A surface made largely of small and polar residues poses a chemical problem: a binder has limited hydrophobic area to bury, and must compensate each polar group that it strips of water. The site considered here, on a fungal cyanovirin-N domain-containing protein, spreads across strands and loops rich in glycine, alanine and asparagine, with a few acidic and larger nonpolar side chains among them. The binder is a nanobody of 123 residues.

Target sequence: MYASKIVASLGLFLGLATATVNVGKDSAGDTVAWIGGESECTNVFIAGNGANPCGINFTLNNGVTFQLVGCGGAGLSLDNGDGSFNSNCQFGEQNLQCGIQQQWSCF

Starting nanobody: DVQLVESGGGLVQAGGSLRLSCAASGFTGRILYMYWGRQAPGKGREWVSGIYWDTGDTYYASSVKGRFTISRDNAKNTLYLQMNNLKPEDTALYYCATVLWTSSGSPINKKYWGQGTQVTVSS

In silico complex, binder last:
């Protein structure tokens, strides 16, 4: 079922940084992120409840660093840790396990 | 092992005050962010207030703003919550949680939280 929104074939990840990055809120309202196709329970902290999550480097479990851009604007996007563009994010709320509410998927 | 130990809970009449403490120990990194949450009977966990350790920037849930004050003592690795004008709906198990820096200056992947301290507000 989740495959229709954030499907990534394992074979399509070879040699490219094409992993989906999901962004959402945890049960404390903190902004968190995790790798698409992996458990949302492995999420990484970006910013505390009420704090602006954009412009903050965060490193996911695959060792790759990103930052969010466009908070509070018309749309969210994902930059690489060096500030170069990575991907746009699509809004979509979904309640998941571990108290996580997904809000964005960046691919 | 990271330990968070809450104290200061108890029974208090509506309109009263309590001060909660949370002592953090057992880690080698630095505190990035700490917060208080609470869980009332039959309800899910609710975030109450958070503080960034280095800057002291504070944030509050709308339900407690103006009544609760979060603070910390950097030297003692201790988080506080001053709770004034308490209401029966503030009755809950109050717990603290922390996010730590790695030695390289990145947040670690895991939050740590304590077992909580009970606050009961009678009408």
């Amino acid at each position: 079922m989740y495959a229709s929104k954030i499907v990534a074939s394992l074979g399509l990840f070879l040699g490219l940084a094409t992993a989906t990055v999901n962004v959402g809120k945890d049960s404390a309202g903190d902004t968190v992120a995790w790798i698409g196709g992996e458990s949302e329970c492995t999420n990484v902290f970006i910013a505390g409840n009420g704090a602006n999550p954009c412009g903050i480097n965060f490193t996911l479990n695959n060792g790759v660093t990103f930052q969010l851009v466009g908070c509070g604007g018309a749309g969210l996007s994902l930059d690489n840790g060096d500030g170069s563009f990575n991907s746009n994010c699509q809004f979509g709320e979904q309640n998941l396990q571990c108290g996580i509410q997904q809000q964005w998927s960046c691919f | 092992d990271v330990q968070l130990v809450e104290s200061g809970g108890g029974l208090v009449q509506a309109g009263g005050s309590l001060r909660l403490s949370c002592a953090a120990s057992g880690f080698t990194g630095r505190i990035l962010y700490m917060y208080w949450g609470r869980q009332a009977p039959g309800k899910g966990r609710e975030w109450v207030s958070g503080i960034y350790w280095d800057t002291g920037d504070t944030y509050y849930a709308s339900s407690v703003k103006g009544r609760f004050t979060i603070s910390r003592d950097n030297a003692k690795n201790t988080l506080y919550l001053q709770m004034n004008n308490l209401k029966p709906e503030d009755t809950a198990l109050y717990y603290c949680a922390t996010v730590l820096w790695t030695s390289s200056g990145s947040p670690i992947n895991k939050k740590y939280w304590g077992q909580g301290t009970q606050v009961t507000v009678s009408s």

All structures and effects on binding are computed predictions, not measurements. Residues are numbered sequentially along each chain, without an antibody numbering scheme.

In the starting design, the binder's Leu32, Tyr33 and Val99 gather around target Phe45. Binder Tyr35, Trp47, Tyr52 and Tyr59 meet the target's loops, while binder Lys111 faces its aspartates. Each mutant is made from, and compared with, the best design so far, called the parent.

## Mutant 1: Tyr35Leu

The Tyr35Leu substitution boosts predicted affinity for the target. This CDR1 position rests against target Ala28, a loop residue, both before and after the change. A compact aliphatic side chain may fit the alanine methyl group more comfortably than a phenol ring does. The mutant becomes the parent.

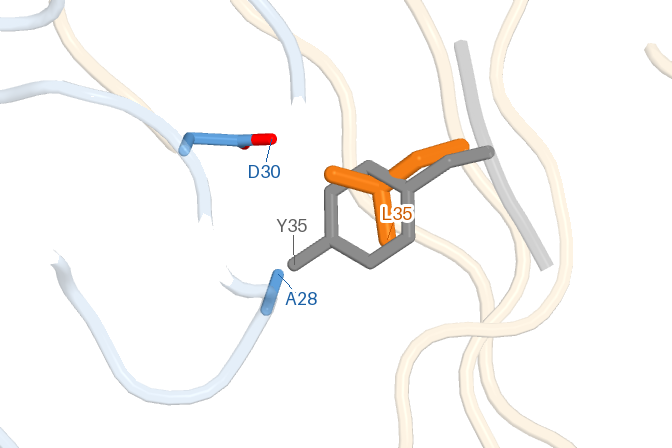
Tyr35Leu near target Ala28 and Asp30, with the old side chain in gray, the new one in orange and target residues in blue. In every panel, a dashed line is a polar contact in that particular model; the text goes by what most predictions agree on, which may be fewer bonds.

## Mutant 2: Asn109Trp

In the Asn109Trp mutant, the binder's modelled hold on the target is much weaker. Asn109, in CDR3, lies against target Phe45 and shares a main-chain hydrogen bond with it. With tryptophan, no reliable complex is predicted, perhaps because the indole is too bulky for a place where the backbones approach so closely. The parent is kept.

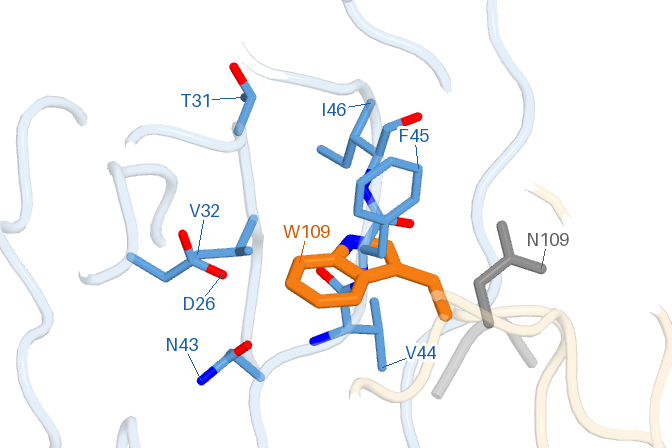
Asn109Trp, superimposed on the parent's pose, among target Asp26, Thr31, Val32 and Asn43 through Ile46.

## Mutant 3: Leu32Val + Ser106Thr + Asn109Leu

The predicted change in binding for Leu32Val + Ser106Thr + Asn109Leu is a large increase. In CDR1, Val32 gives up leucine's contact with target Phe45. In CDR3, Thr106 touches target Thr59 as serine did, and Leu109 preserves both the backbone hydrogen bond and the packing with target Phe45.

Leucine plausibly suits that aromatic ring better than a polar amide, but the gain cannot be assigned to any single substitution. All three pass into the new parent.

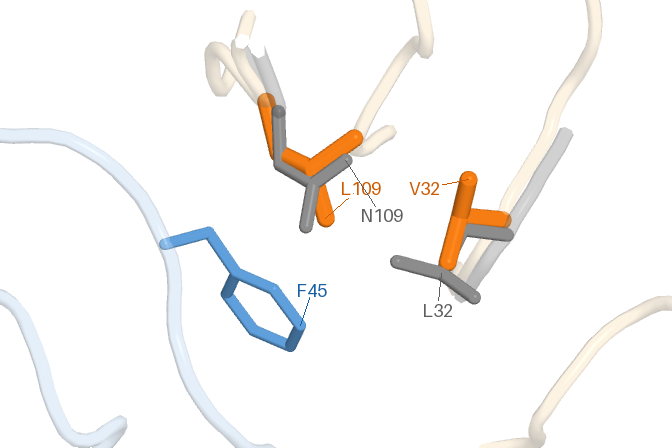
Asn109Leu and Leu32Val with target Phe45.

## Mutant 4: Thr55Ser

The computed effect of Thr55Ser on binding is essentially neutral. Neither residue at this CDR2 position makes a lasting contact with the target, so the lost methyl group probably has little to contribute. The parent retains threonine.

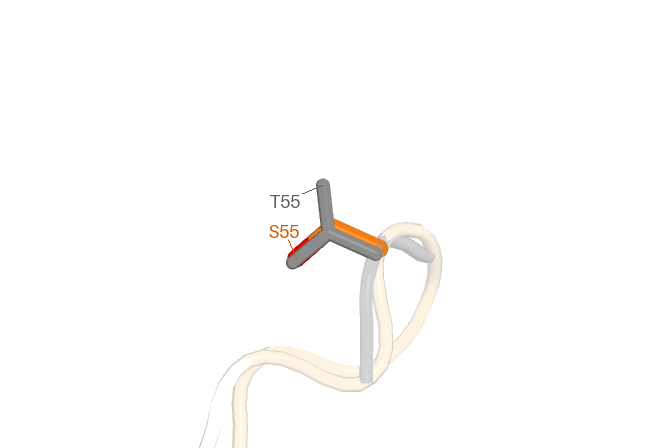
Thr55Ser, with no target residue near enough to be drawn.

## Mutant 5: Tyr52Arg

With Tyr52Arg, the predicted affinity of the binder falls sharply. Tyr52 of CDR2 hydrogen bonds to the backbone of target Gly48 and leans on target Ala51, whereas the mutant cannot be placed with confidence. Arginine can donate hydrogen bonds, but its flexible, charged side chain seems a poor replacement for a rigid ring against this loop. Tyrosine stays.

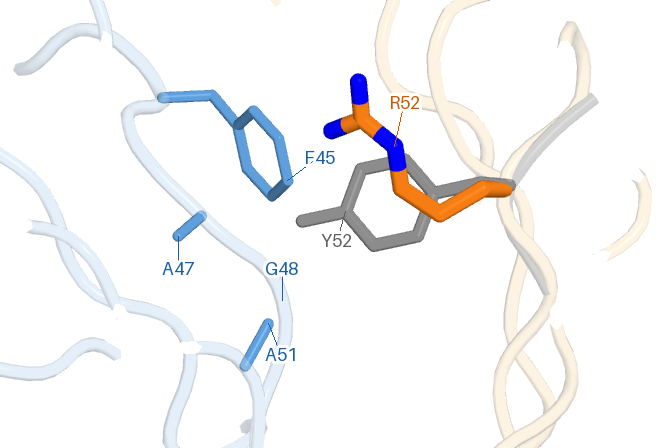
Tyr52Arg, overlaid on the parent's pose, beside target Phe45, Ala47, Gly48 and Ala51.

## Mutant 6: Ile108Gly

For binding to the target, Ile108Gly is predicted to be very harmful. Ile108 of CDR3 nestles against the target's strand residues Val44 and Thr59, and without it no dependable binding mode emerges. Glycine removes the nonpolar side chain and loosens the backbone, and either effect could account for the loss. The substitution is discarded.

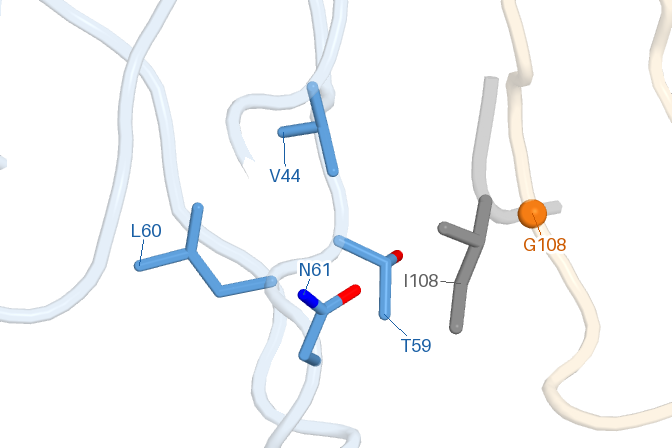
Ile108Gly with target Val44, Thr59, Leu60 and Asn61.

## Mutant 7: Tyr33Leu

The Tyr33Leu substitution severely compromises predicted affinity. In the parent, this CDR1 tyrosine spans target Phe45 and Gly48; with leucine, the arrangement of the complex becomes uncertain. Hydrophobicity alone appears insufficient, and the reach or flat face of the ring may be what matters. The parent is unchanged.

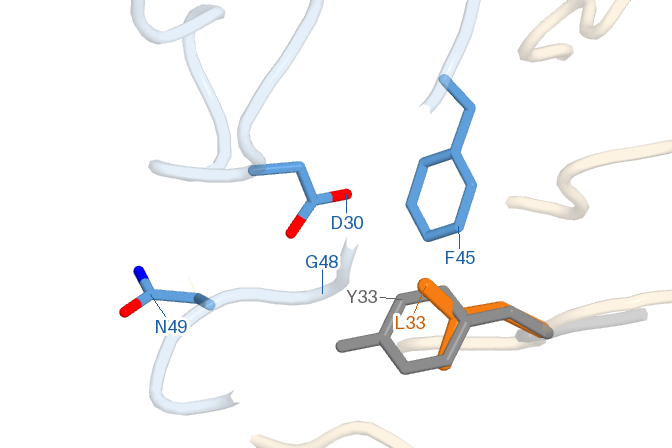
Tyr33Leu, placed on the parent's pose, near target Asp30, Phe45, Gly48 and Asn49.

## Mutant 8: Leu35Tyr + Leu109Gln + Lys110Arg

In the Leu35Tyr + Leu109Gln + Lys110Arg mutant, the binder's expected hold is far weaker. Tyr35 still meets target Ala28, although it undoes the favorable substitution of mutant 1. Gln109 remains against target Phe45 but loses the main-chain hydrogen bond. Lys110 of CDR3 hydrogen bonds to target Asn61 and to the backbone of target Thr42 and Asn43, while arginine keeps only the link to Asn61. Binder Trp113 also parts from target Ala28.

The missing hydrogen bonds suggest a less securely seated CDR3, though the individual effects cannot be separated. None of the substitutions is retained.

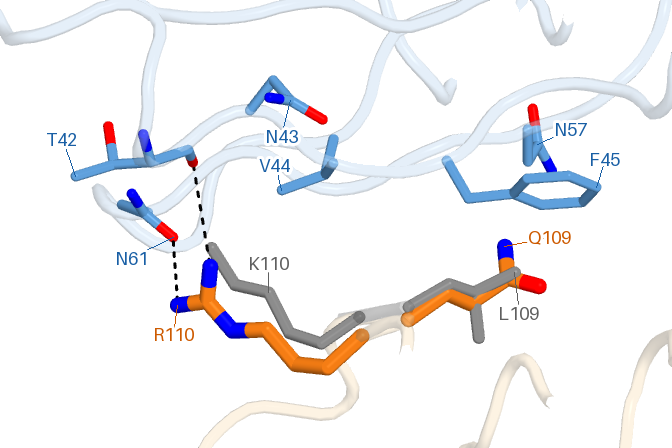
Lys110Arg and Leu109Gln with target Thr42 through Phe45, Asn57 and Asn61.

## Mutant 9: Leu100Ala + Thr106Ser + Lys110Arg

For Leu100Ala + Thr106Ser + Lys110Arg, the computed change in binding is a large decrease. Of these CDR3 residues, Leu100 has no stable target contact, Thr106 touches target Thr59, and Lys110 supplies the hydrogen bonds just described. The mutant yields no trustworthy complex. Lys110Arg is a reasonable suspect because mutant 8 shares it, but neither mutant isolates it. The parent stands.

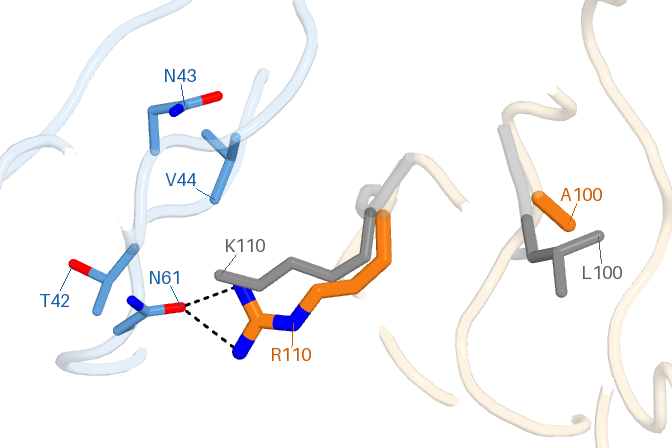
Lys110Arg and Leu100Ala with target Thr42, Asn43, Val44 and Asn61.

## Mutant 10: Lys111His

The predicted effect of Lys111His on binding is strongly detrimental. Lys111 of CDR3 forms salt bridges with target Asp26 and Asp30, and its replacement leaves the binder without a well-defined position. Histidine is shorter and mostly uncharged at neutral pH, so it probably cannot satisfy these carboxylates. Lysine is kept.

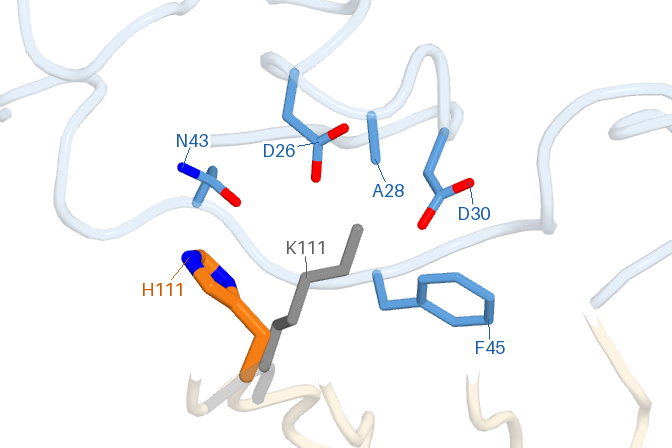
Lys111His, superimposed on the parent's pose, near target Asp26, Ala28, Asp30, Asn43 and Phe45.

## Mutant 11: Tyr59Ile

With Tyr59Ile, modelled affinity for the target falls. Tyr59 of CDR2 covers target Gly50 and Ala51, but isoleucine only grazes target Asn49 and Ala51. Glycine leaves the backbone exposed, and a flat ring probably lies on it better than a branched chain can. The substitution is not carried forward.

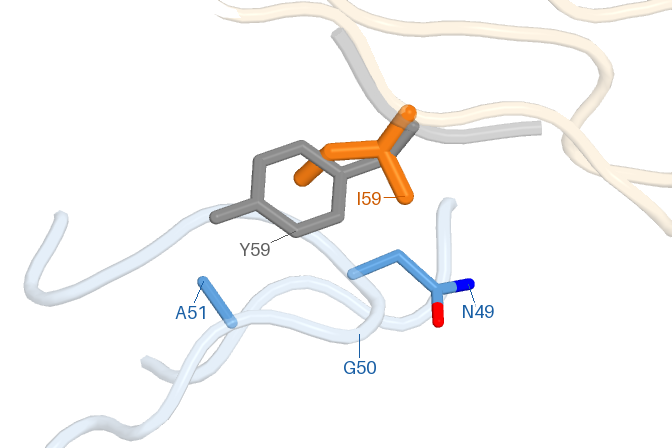
Tyr59Ile beside target Asn49, Gly50 and Ala51.

## Mutant 12: Pro107Thr

Pro107Thr is expected to be harmful to binding. Both residues make only glancing contact with target Thr59, but elsewhere binder Thr106 loses its packing against that threonine, and binder Trp113 leaves target Ala28. Because proline restricts the backbone, it may serve here to hold its CDR3 neighbors in position. The parent keeps it.

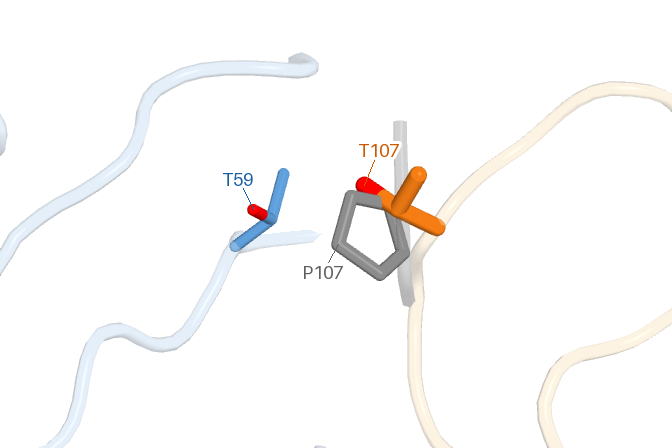
Pro107Thr beside target Thr59.

## Mutant 13: Tyr59Thr

The Tyr59Thr substitution compromises computed affinity. The packing against target Gly50 and Ala51 disappears, and threonine merely brushes target Asn49. Both a polar and a nonpolar branched residue thus fall short of tyrosine, which suggests that size and shape matter more than polarity here. Tyrosine again remains.

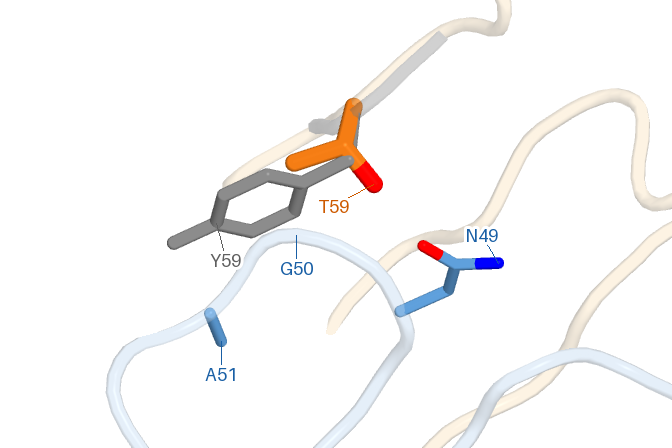
Tyr59Thr beside target Asn49, Gly50 and Ala51.

## Mutant 14: Trp101Pro

In the Trp101Pro mutant, the binder's predicted hold on the target is stronger. Neither residue at this CDR3 position touches the target consistently, and binder Trp113 loses its contact with target Ala28, so the contacts do not explain the gain. Proline might favor a loop shape suited to the complex. This mutant becomes the parent.

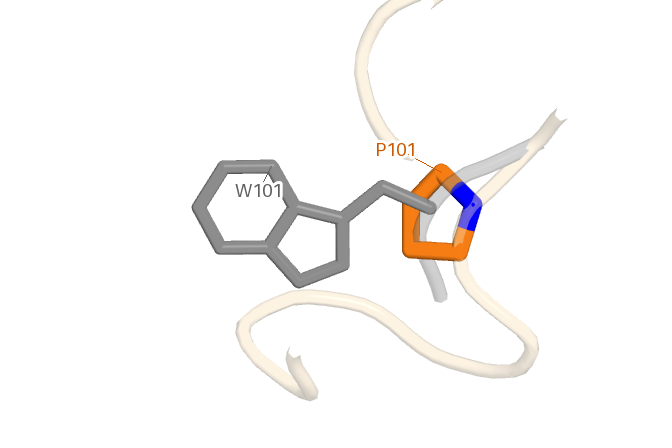
Trp101Pro, with no target residue close enough to appear.

## Mutant 15: Leu35Ile + Leu109Ile + Lys110Glu

The modelled change in binding for Leu35Ile + Leu109Ile + Lys110Glu is a steep decrease. In the parent, the leucines meet target Ala28 and Phe45, and the lysine bonds to target Thr42, Asn43 and Asn61; for the mutant, no convincing complex is obtained.

A glutamate carboxylate cannot donate hydrogen bonds as lysine does, and isoleucine branches closer to the backbone than leucine, which could disturb packing. Any of the three substitutions may contribute, and all are dropped.

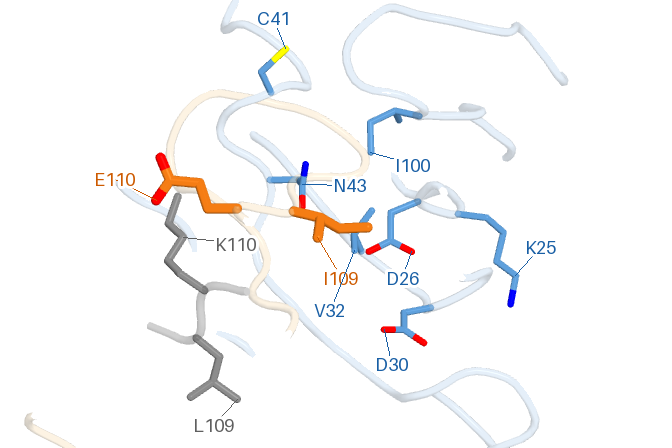
Leu109Ile and Lys110Glu, overlaid on the parent's pose, with target Lys25, Asp26, Asp30, Val32, Cys41, Asn43 and Ile100.

## Mutant 16: Tyr52Ile

The expected effect of Tyr52Ile on binding is highly detrimental. Isoleucine has neither a hydroxyl for the backbone of target Gly48 nor a ring to set against target Ala51, and the binder's placement becomes unreliable. Taken with the arginine mutant, this suggests that the position depends on tyrosine's combination of shape and hydrogen bonding. The parent is retained.

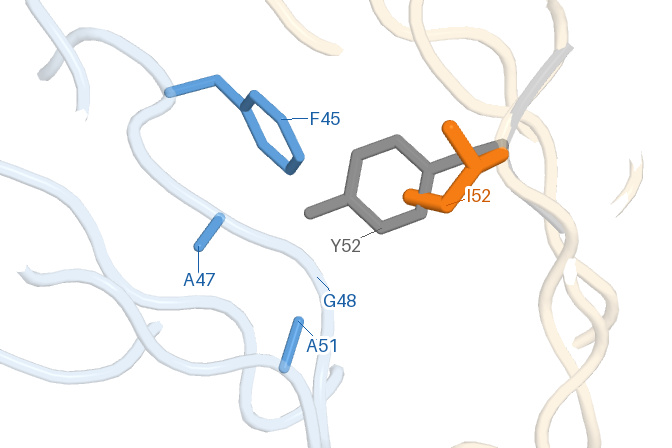
Tyr52Ile, placed on the parent's pose, beside target Phe45, Ala47, Gly48 and Ala51.

## Mutant 17: Ile108Asp

With Ile108Asp, predicted affinity falls greatly. In the current parent, Ile108 sits against target Val44, Thr59 and Leu60. The mutant adopts a different pose, in which Asp108 instead makes a backbone hydrogen bond to target Asn62. Burying a carboxylate in the original, largely nonpolar patch would be costly, and the glycine mutant likewise points to a need for hydrophobic bulk. Isoleucine stays.

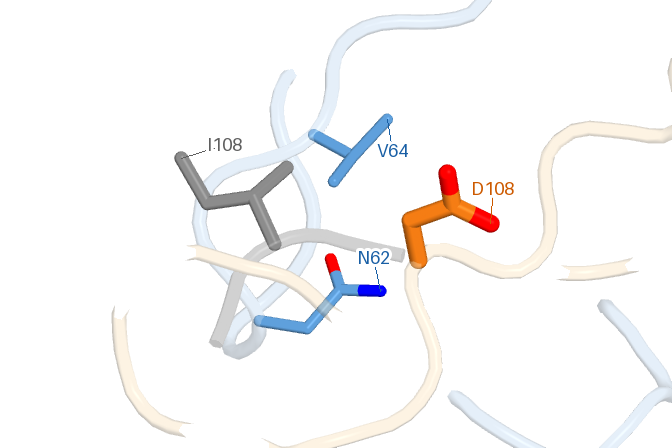
Ile108Asp near target Asn62 and Val64, with the parent superimposed on the mutant's pose.

## The resulting design

The best design is mutant 14, which differs from the start by Leu32Val + Tyr35Leu + Trp101Pro + Ser106Thr + Asn109Leu. It is predicted to bind far better than the starting nanobody, and its interface is modelled with confidence.

Final sequence: DVQLVESGGGLVQAGGSLRLSCAASGFTGRIVYMLWGRQAPGKGREWVSGIYWDTGDTYYASSVKGRFTISRDNAKNTLYLQMNNLKPEDTALYYCATVLPTSSGTPILKKYWGQGTQVTVSS

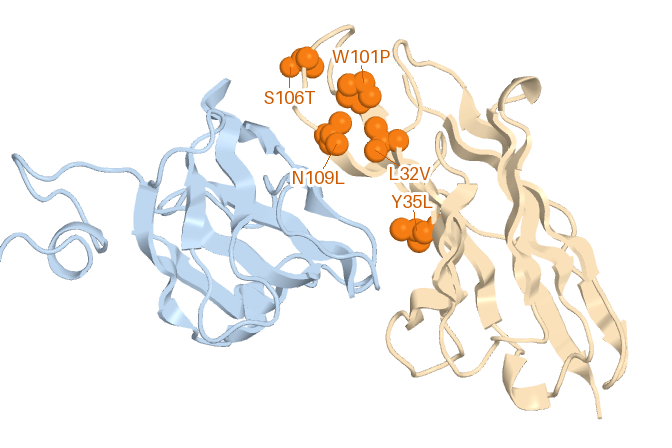
The final complex, with the target in pale blue, the binder in pale orange and side chains that differ from the start as orange spheres.

## What the target asks of a binder

The predictions favor a CDR3 that carries the interface through two nonpolar residues followed by two lysines. Binder Ile108 covers target Val44, Thr59 and Leu60, and binder Leu109 engages target Phe45 through both packing and backbone pairing. Lys110 offers hydrogen bonds to target Thr42, Asn43 and Asn61, although it is varied only in combination, and Lys111 matches the charge of target Asp26 and Asp30. Proline is preferred at binder positions 101 and 107, possibly for loop shape.

Outside CDR3, the predictions favor tyrosines at binder positions 33, 52 and 59, facing target Phe45 and the loop from Gly48 to Ala51, and leucine over tyrosine at position 35, facing target Ala28. The binder's framework Trp47 and CDR3 Val99 also make contact but are untested. The substitutions to avoid are those that remove these three tyrosine rings, put glycine or an acid at position 108, crowd position 109 with tryptophan, or give up the positive charge at position 111.